# Changing an antibody Fv against ZapA

The target is cell division protein ZapA from Bacteroidota, possibly a single domain of it: MEETININVSLGGIAIPLKVNVSDEANIRKIVKALDEQLIIYSRKYTGQNLQTLLSMLLIEQAITLSKLQQEHLFVEEELGGRLEQILSLFDTQV

The starting Fv, numbered sequentially along each chain, is: VH: QVQLQESGPGLVAPSQSLSITCTVSGFSLTNERVNWVRQPPGKGLEWLGMIGTDGSPSYNSALKSRLSISKDNSKSQVFLKMNSLHTDDTARYYCARLHFLGFDYWGQGTTLTVSS VL: DIVLTQSPASLSASVGETVTITCRASGNIDSYLAWYQQKQGKSPQLLVYYTKYLADGVPSRFSGSGSGTQYSLKINSLQPDDFGSYYCQHVLFGLTTFGGGTKLEIK

Here is the predicted structure of the unmutated complex.
Amino acid sequence: MEETININVSLGGIAIPLKVNVSDEANIRKIVKALDEQLIIYSRKYTGQNLQTLLSMLLIEQAITLSKLQQEHLFVEEELGGRLEQILSLFDTQV
Amino acid sequence: QVQLQESGPGLVAPSQSLSITCTVSGFSLTNERVNWVRQPPGKGLEWLGMIGTDGSPSYNSALKSRLSISKDNSKSQVFLKMNSLHTDDTARYYCARLHFLGFDYWGQGTTLTVSS
Amino acid sequence: DIVLTQSPASLSASVGETVTITCRASGNIDSYLAWYQQKQGKSPQLLVYYTKYLADGVPSRFSGSGSGTQYSLKINSLQPDDFGSYYCQHVLFGLTTFGGGTKLEIK
Repeated sequence: MEETININVSLGGIAIPLKVNVSDEANIRKIVKALDEQLIIYSRKYTGQNLQTLLSMLLIEQAITLSKLQQEHLFVEEELGGRLEQILSLFDTQV
Repeated sequence: QVQLQESGPGLVAPSQSLSITCTVSGFSLTNERVNWVRQPPGKGLEWLGMIGTDGSPSYNSALKSRLSISKDNSKSQVFLKMNSLHTDDTARYYCARLHFLGFDYWGQGTTLTVSS
Repeated sequence: DIVLTQSPASLSASVGETVTITCRASGNIDSYLAWYQQKQGKSPQLLVYYTKYLADGVPSRFSGSGSGTQYSLKINSLQPDDFGSYYCQHVLFGLTTFGGGTKLEIK
């Protein structure tokens, strides 16, 4: 069983309570810090936008990146599966 | 253009209540947070509290029992109420907009003197 | 609660000099630190947010730095208009604190 803990992280100056696996805590803190730094980059690029708008832009960018990574993963799985079937078919052609 | 302006009574007797209004323009109270800060004569800045975009207030814990912050989005007004005044509440009272991680626009402040 | 300690409390310097003002936090504040300038009789003005980013219209001779519990504001080539008080601030939504201030006097 994975042990969990409650932590607080800050994003854009907002404290957010999370329940996380103990083994993930360090990585989650690192991820949140990176998001926070990206939010600052956005605030400087898109001047005059409020925090809610900038958080929404960050969310959309992260979702787009995730979608691209998921498509790349599916392509690799399909390509590998096809190559394995080609190898197996060579053994079937031995009479 | 973003502006904030405080208006208040100027002079109040001890044990009475303070009411100050912050009128804002150039932004919506549903999009940005407004904070209250005071500065006693010759002293530093002290945060009093804020009103969130959803209307939920947060307060300086040392003053929480005496403070009430609210707003009217349609009138673009934020209200500070402080009860049980004493002479050391004499200060200049500011409202300021929190935009991201800084108070980027401040009102000119209104002076409150608590004296009998 | 986070307590911010500014030093020095007052400072005298000549036009053209470089000065550094420090702000020490009682615990880690994760770079959520802002700096303000307040001239006599005026409202505070935002100089720096998130430790190091200049607010619009602030000259590049101002710079902020720091991490964790230790932060500083540096002013290169002091101008007569830099006279006044400087405050650091730990910024969180729903809770914020100010340092005690540093008065900068021009010789």

All structures and outcomes here are computed predictions, not laboratory measurements.

## Design 1

The starting Fv is the first template. Its light Tyr32 hydrogen-bonds to target Asp36 and the Ser10 backbone, while light Tyr53 rests against target Ile40 and Arg44. Is predicted binding lower or higher after light p.Tyr32Phe and p.Tyr53Ile?

Result: Lower. The variant cannot be placed reliably on the target. Losing a hydroxyl at one site or a ring at the other could be responsible.

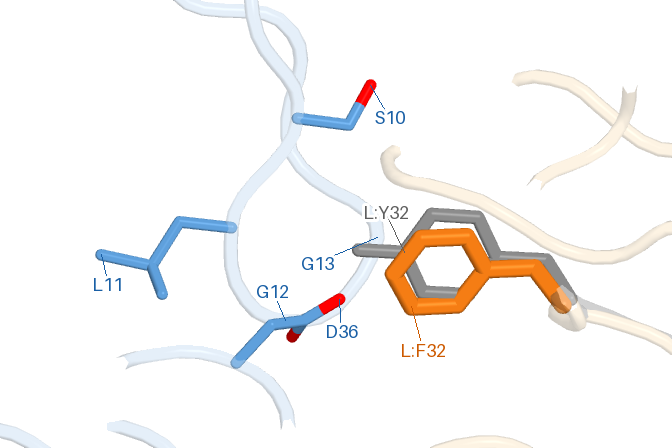
Light p.Tyr32Phe, overlaid on the template's pose near target Ser10 and Asp36, with the old side chain gray, the new one orange and target residues blue. Each close-up shows one of several predicted models, with close polar atoms joined by dashes; the text goes by what most predictions agree on, which may be fewer bonds.

## Design 2

Light Leu92 lies against Gly13 in a target loop. Is the light p.Leu92Ile variant expected to bind worse?

Result: No, about equally, so the template stays. Isoleucine also meets Gly13, suggesting that this contact tolerates either branching pattern.

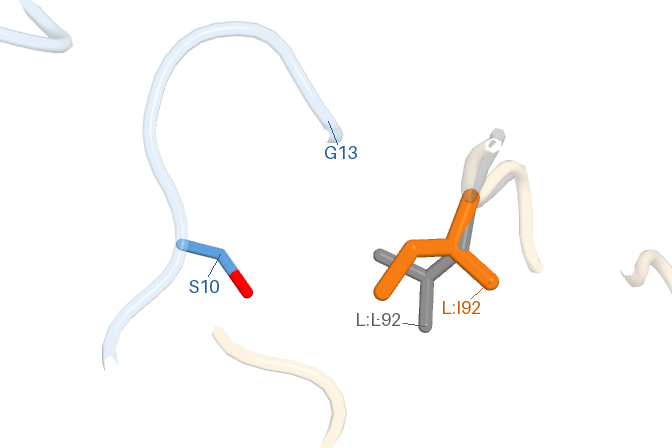
Light p.Leu92Ile beside target Ser10 and Gly13.

## Design 3

Heavy Glu32 grazes target Asn50, and light Tyr49, a framework residue, grazes target Ser43 and Arg44. Do heavy p.Glu32Gln and light p.Tyr49Val leave predicted affinity intact?

Result: No, it drops, and the binding arrangement becomes uncertain. Such faint original contacts do not explain the loss.

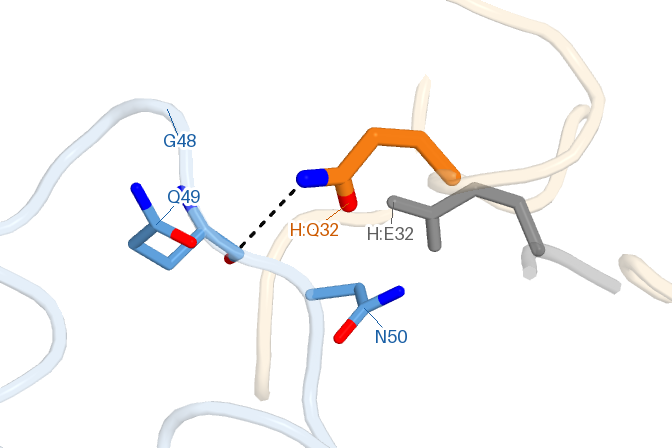
Heavy p.Glu32Gln near target Gly48, Gln49 and Asn50.

## Design 4

Light Tyr53 contacts target Ile40 and Arg44. Light Phe93 touches target Ile14 and Leu51 and shares a backbone hydrogen bond with Gly13. Is modelled binding lower or higher after light p.Tyr53His and p.Phe93Lys?

Result: Lower. No dependable complex emerges. Both changes bring more polar groups toward hydrophobic target residues, which may be costly, but their effects cannot be separated.

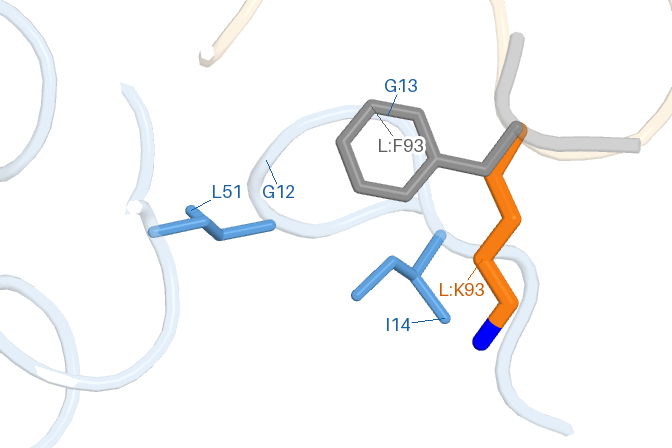
Light p.Phe93Lys, overlaid on the template's pose near target Gly13, Ile14 and Leu51.

## Design 5

Light Tyr50 leans on Ile40 in a target helix. Is the light p.Tyr50Arg variant predicted to bind worse?

Result: Yes, worse, with no trustworthy placement. A flexible, charged arginine probably covers the hydrophobic isoleucine less well than a flat aromatic ring does.

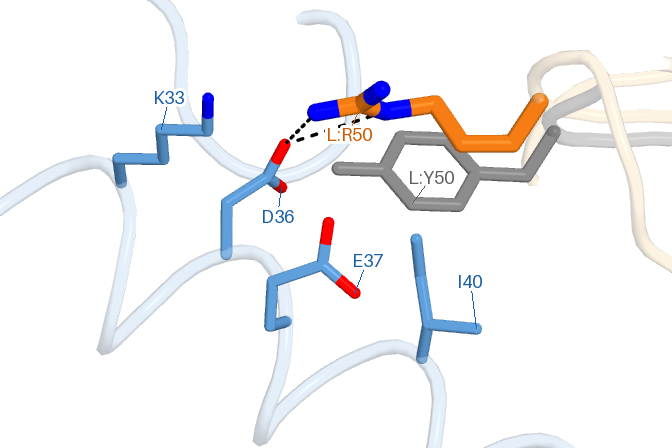
Light p.Tyr50Arg with target Lys33, Asp36, Glu37 and Ile40.

## Design 6

Heavy His99 sits against target Gly48, and light Tyr49 brushes target Ser43 and Arg44. Do heavy p.His99Ile and light p.Tyr49Glu leave computed affinity intact?

Result: No, it drops. Glutamate could in principle pair with Arg44, but the complex is too uncertain to show this. Both designs that replace light Tyr49 fare worse, though neither changes it alone.

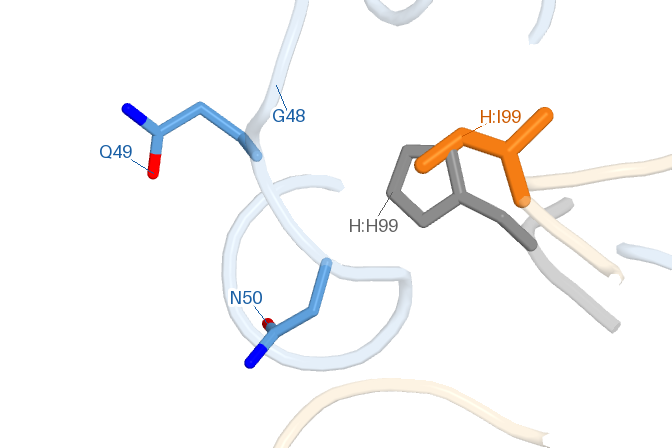
Heavy p.His99Ile near target Gly48, Gln49 and Asn50.

## Design 7

Light Tyr53 lies across target Ile40 and Arg44, while light Leu54 only just reaches Arg44. Is predicted binding lower or higher after light p.Tyr53Arg and p.Leu54Gly?

Result: Lower. The new contacts cannot be assigned with confidence. Arginine may repel target Arg44, and glycine may loosen the binder's loop.

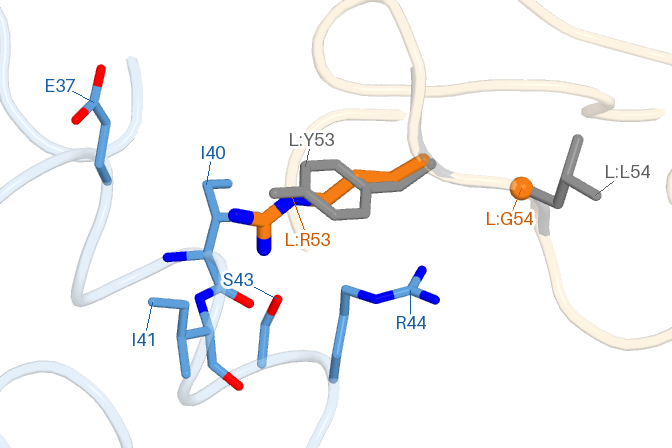
Light p.Tyr53Arg and p.Leu54Gly, overlaid on the template's pose near target Glu37, Ile40 and Arg44.

## Design 8

Light Ser31 makes slight contact with target Lys33. Light Phe93 meets target Ile14 and Leu51 and bonds to the Gly13 backbone. Is the variant with light p.Ser31Asp and p.Phe93Ile expected to bind worse?

Result: No, better, and both changes enter the template. Light Asp31 forms a salt bridge with Lys33, despite the like charge of target Glu37 nearby. Light Ile93 keeps the backbone bond and settles against Gly13. The charge pair is a plausible source of the gain, but neither change is tested alone.

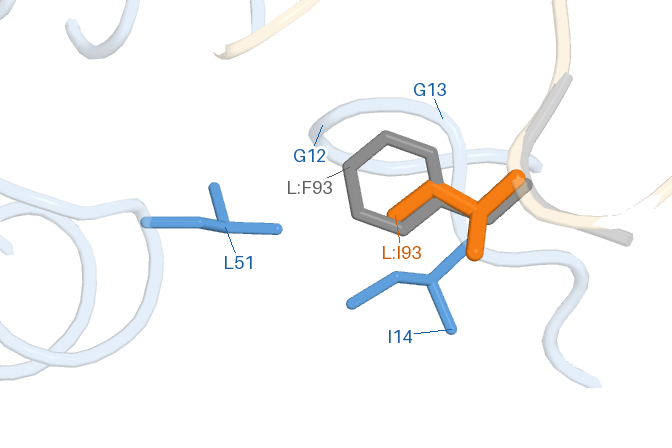
Light p.Phe93Ile beside target Gly13, Ile14 and Leu51.

## Design 9

Heavy Thr53 has no consistent target contact. In this template, heavy Phe100 nestles among target Leu39, Ile40, Ser43 and Leu51. Do heavy p.Thr53Asp and p.Phe100His leave predicted affinity intact?

Result: No, it actually increases, and both changes are carried forward. Heavy Asp53 likewise finds no steady partner. Heavy His100 touches target Ser43, Thr47 and Leu54 and hydrogen-bonds to the Gln49 backbone, while heavy His99 gains a bond to the Thr47 backbone. A smaller, polar ring may suit these exposed backbone groups, although an indirect contribution from Asp53 remains possible.

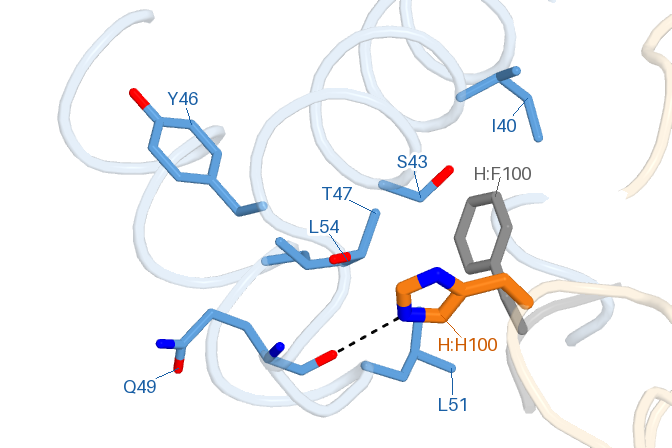
Heavy p.Phe100His among target Ser43, Thr47, Gln49, Leu51 and Leu54.

## Design 10

Heavy Arg33 skims target Leu51. Light Tyr32 now hydrogen-bonds to target Asp36 and the backbones of Ser10, Gly12 and Gly13. Is computed binding lower or higher after heavy p.Arg33Ser and light p.Tyr32Phe?

Result: Far lower. Heavy Ser33 has no lasting contact, and light Phe32 touches Ser10, Gly13 and Asp36 without hydrogen bonding. Heavy His99 and His100 also lose their bonds to the target backbone. The missing hydroxyl is a likely cause, consistent with Design 1, but both designs include a second change.

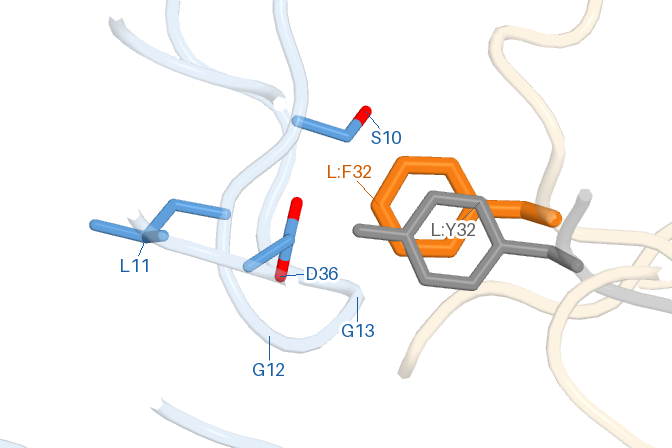
Light p.Tyr32Phe with target Ser10, Gly12, Gly13 and Asp36.

## Design 11

Light Asp30 hydrogen-bonds through its backbone to target Lys33. Is the light p.Asp30Thr variant predicted to bind worse?

Result: No, about equally, and the template keeps aspartate. Threonine makes only glancing contact with Lys33. The lost bond seems dispensable, perhaps because light Asp31 can pair with the same lysine.

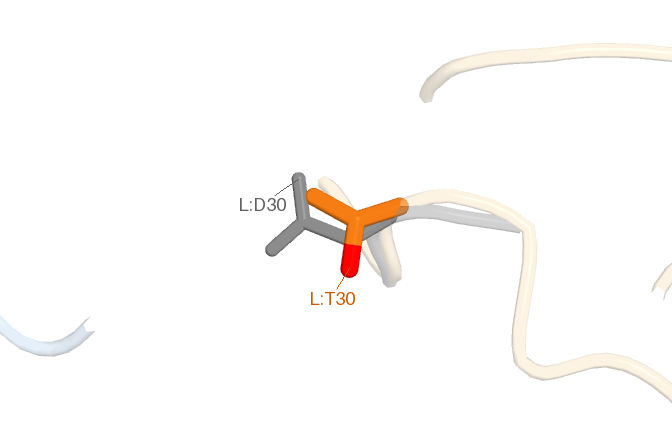
Light p.Asp30Thr, with no target residue close enough to be drawn.

## Design 12

Light Tyr53 still covers target Ile40 and Arg44. Does light p.Tyr53Lys leave modelled affinity intact?

Result: No, it drops sharply, and no reliable complex is found. This time the position is changed alone. Repulsion from Arg44 may contribute, but designs with isoleucine and histidine here also fare worse, so loss of tyrosine's broad ring and hydroxyl is the more general explanation.

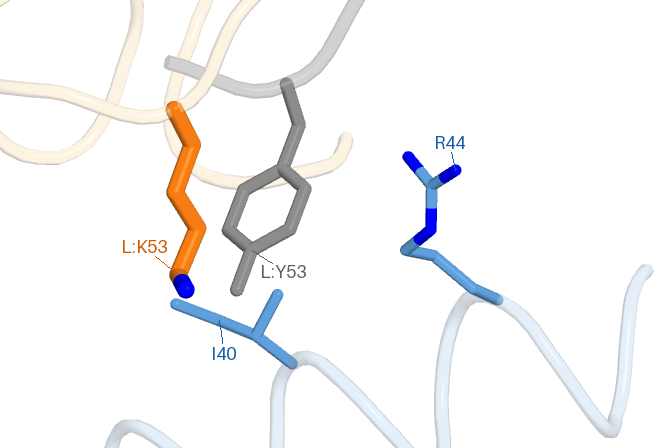
Light p.Tyr53Lys beside target Ile40 and Arg44.

## Design 13

Light Ile93 contacts target Gly13 and Ile14 and shares a backbone hydrogen bond with Gly13. Is predicted binding lower or higher after light p.Ile93Lys?

Result: Lower. Lysine keeps the backbone bond but loses the packing, and heavy His100 loses its contacts with target Thr47 and Gln49. The site appears to prefer a hydrophobic side chain, which also fits Design 4.

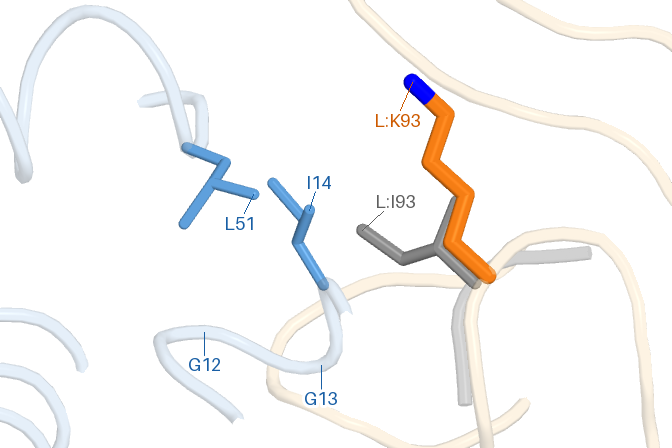
Light p.Ile93Lys near target Gly13, Ile14 and Leu51.

## Design 14

Heavy Leu101 lightly touches target Gly12, Gly13 and Ile40. Is the heavy p.Leu101Tyr variant expected to bind worse?

Result: No, better, and it becomes the template. Tyrosine fits against target Gly12, Asp36 and Ile40 and hydrogen-bonds to Asp36. Its longer reach probably fills space that leucine leaves open, while its hydroxyl satisfies the acid.

Other contacts shift too. Heavy His100 trades target Ser43 and Thr47 for Asn50 and Leu51, heavy His99 loses its bond to Thr47, and light Asp30 gains a salt bridge with target Arg29.

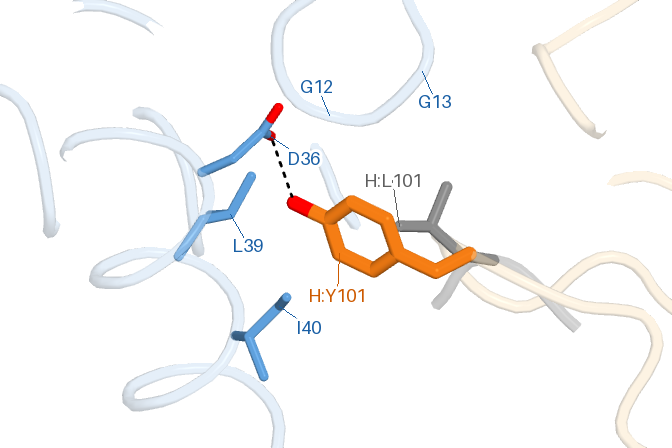
Heavy p.Leu101Tyr among target Gly12, Asp36 and Ile40.

## Design 15

Light Tyr32 now hydrogen-bonds to target Asp36 and to the backbone from Ser10 through Gly13. Does light p.Tyr32His leave predicted affinity intact?

Result: Yes, it is essentially intact, and the template keeps tyrosine. Histidine bonds to Asp36 and the Ser10 backbone, and light Asp31 gains packing against target Lys33. A ring that links Ser10 to Asp36 may be enough, even without the other backbone bonds.

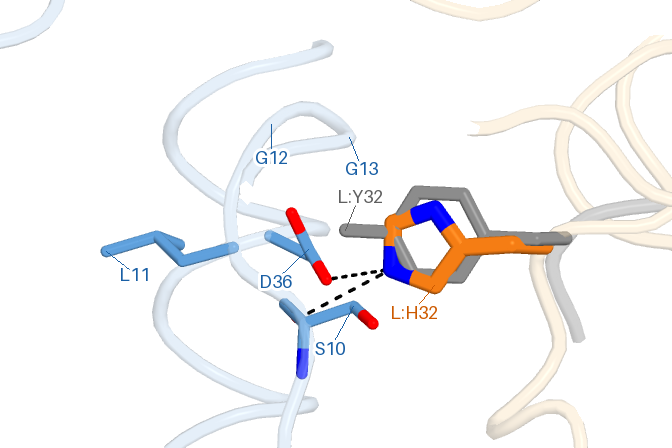
Light p.Tyr32His with target Ser10 through Gly13 and Asp36.

## Design 16

Heavy Asn31 touches and hydrogen-bonds to target Asn50, while light Tyr32 links target Asp36 to the backbone from Ser10 through Gly13. Is computed binding lower or higher after heavy p.Asn31Asp and light p.Tyr32Arg?

Result: Far lower. Heavy Asp31 keeps the Asn50 contacts, and light Arg32 bonds to Ser10 and forms a salt bridge with Asp36. Target Glu37, however, loses its hydrogen bond and packing with light Tyr53, and now lies against light Tyr50 and near the like-charged light Asp31. Arginine may disturb its neighbors in a way that a compact ring does not, but the contacts do not fully explain so large a loss, and neither change is isolated.

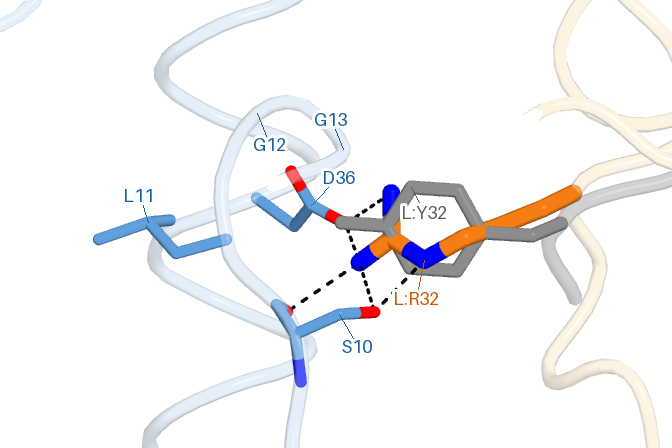
Light p.Tyr32Arg with target Ser10 through Gly13 and Asp36.

## What the predictions favor

Design 14 is the best overall: VH: QVQLQESGPGLVAPSQSLSITCTVSGFSLTNERVNWVRQPPGKGLEWLGMIGDDGSPSYNSALKSRLSISKDNSKSQVFLKMNSLHTDDTARYYCARLHHYGFDYWGQGTTLTVSS VL: DIVLTQSPASLSASVGETVTITCRASGNIDDYLAWYQQKQGKSPQLLVYYTKYLADGVPSRFSGSGSGTQYSLKINSLQPDDFGSYYCQHVLIGLTTFGGGTKLEIK

It carries light p.Ser31Asp and p.Phe93Ile with heavy p.Thr53Asp, p.Phe100His and p.Leu101Tyr. It is predicted to bind far better than the starting Fv, with moderate confidence in the modelled interface.

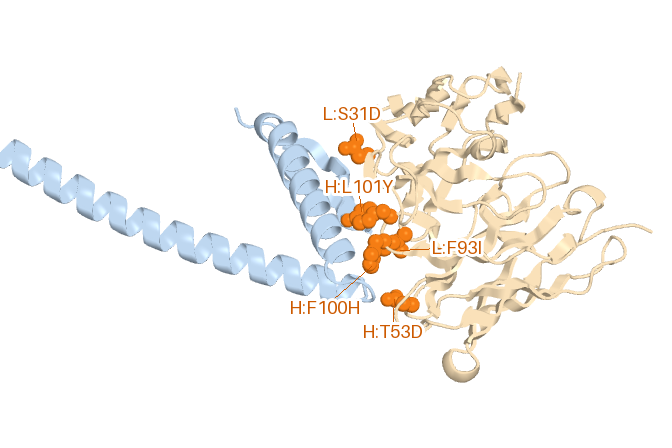
The final complex, with the target pale blue, the binder pale orange and side chains that differ from the start as orange spheres.

The predictions favor aromatic side chains along the target helix bearing Asp36 and Ile40. Tyrosine at heavy 101 reaches both residues and gives the only gain traced to a single change. Tyrosines at light 50 and 53 cover Ile40. Light 32 appears to need a hydrogen-bonding ring, tyrosine or histidine, between Asp36 and the target's Ser10 strand.

Around this core, the favored design has hydrophobic light Ile93 beside target Gly13, acidic light Asp31 opposite target Lys33, and polar heavy His100 near target Asn50, Leu51 and Leu54, though each of these arrives with a second change. Light 92 tolerates isoleucine, and light 30 tolerates threonine, at least before its salt bridge with target Arg29 appears.

The predictions argue against arginine at light 50 and lysine at light 53 or 93, where a flexible, charged side chain replaces hydrophobic packing. On the weaker evidence of paired changes, they also discourage replacing light Tyr49 or putting phenylalanine or arginine at light 32.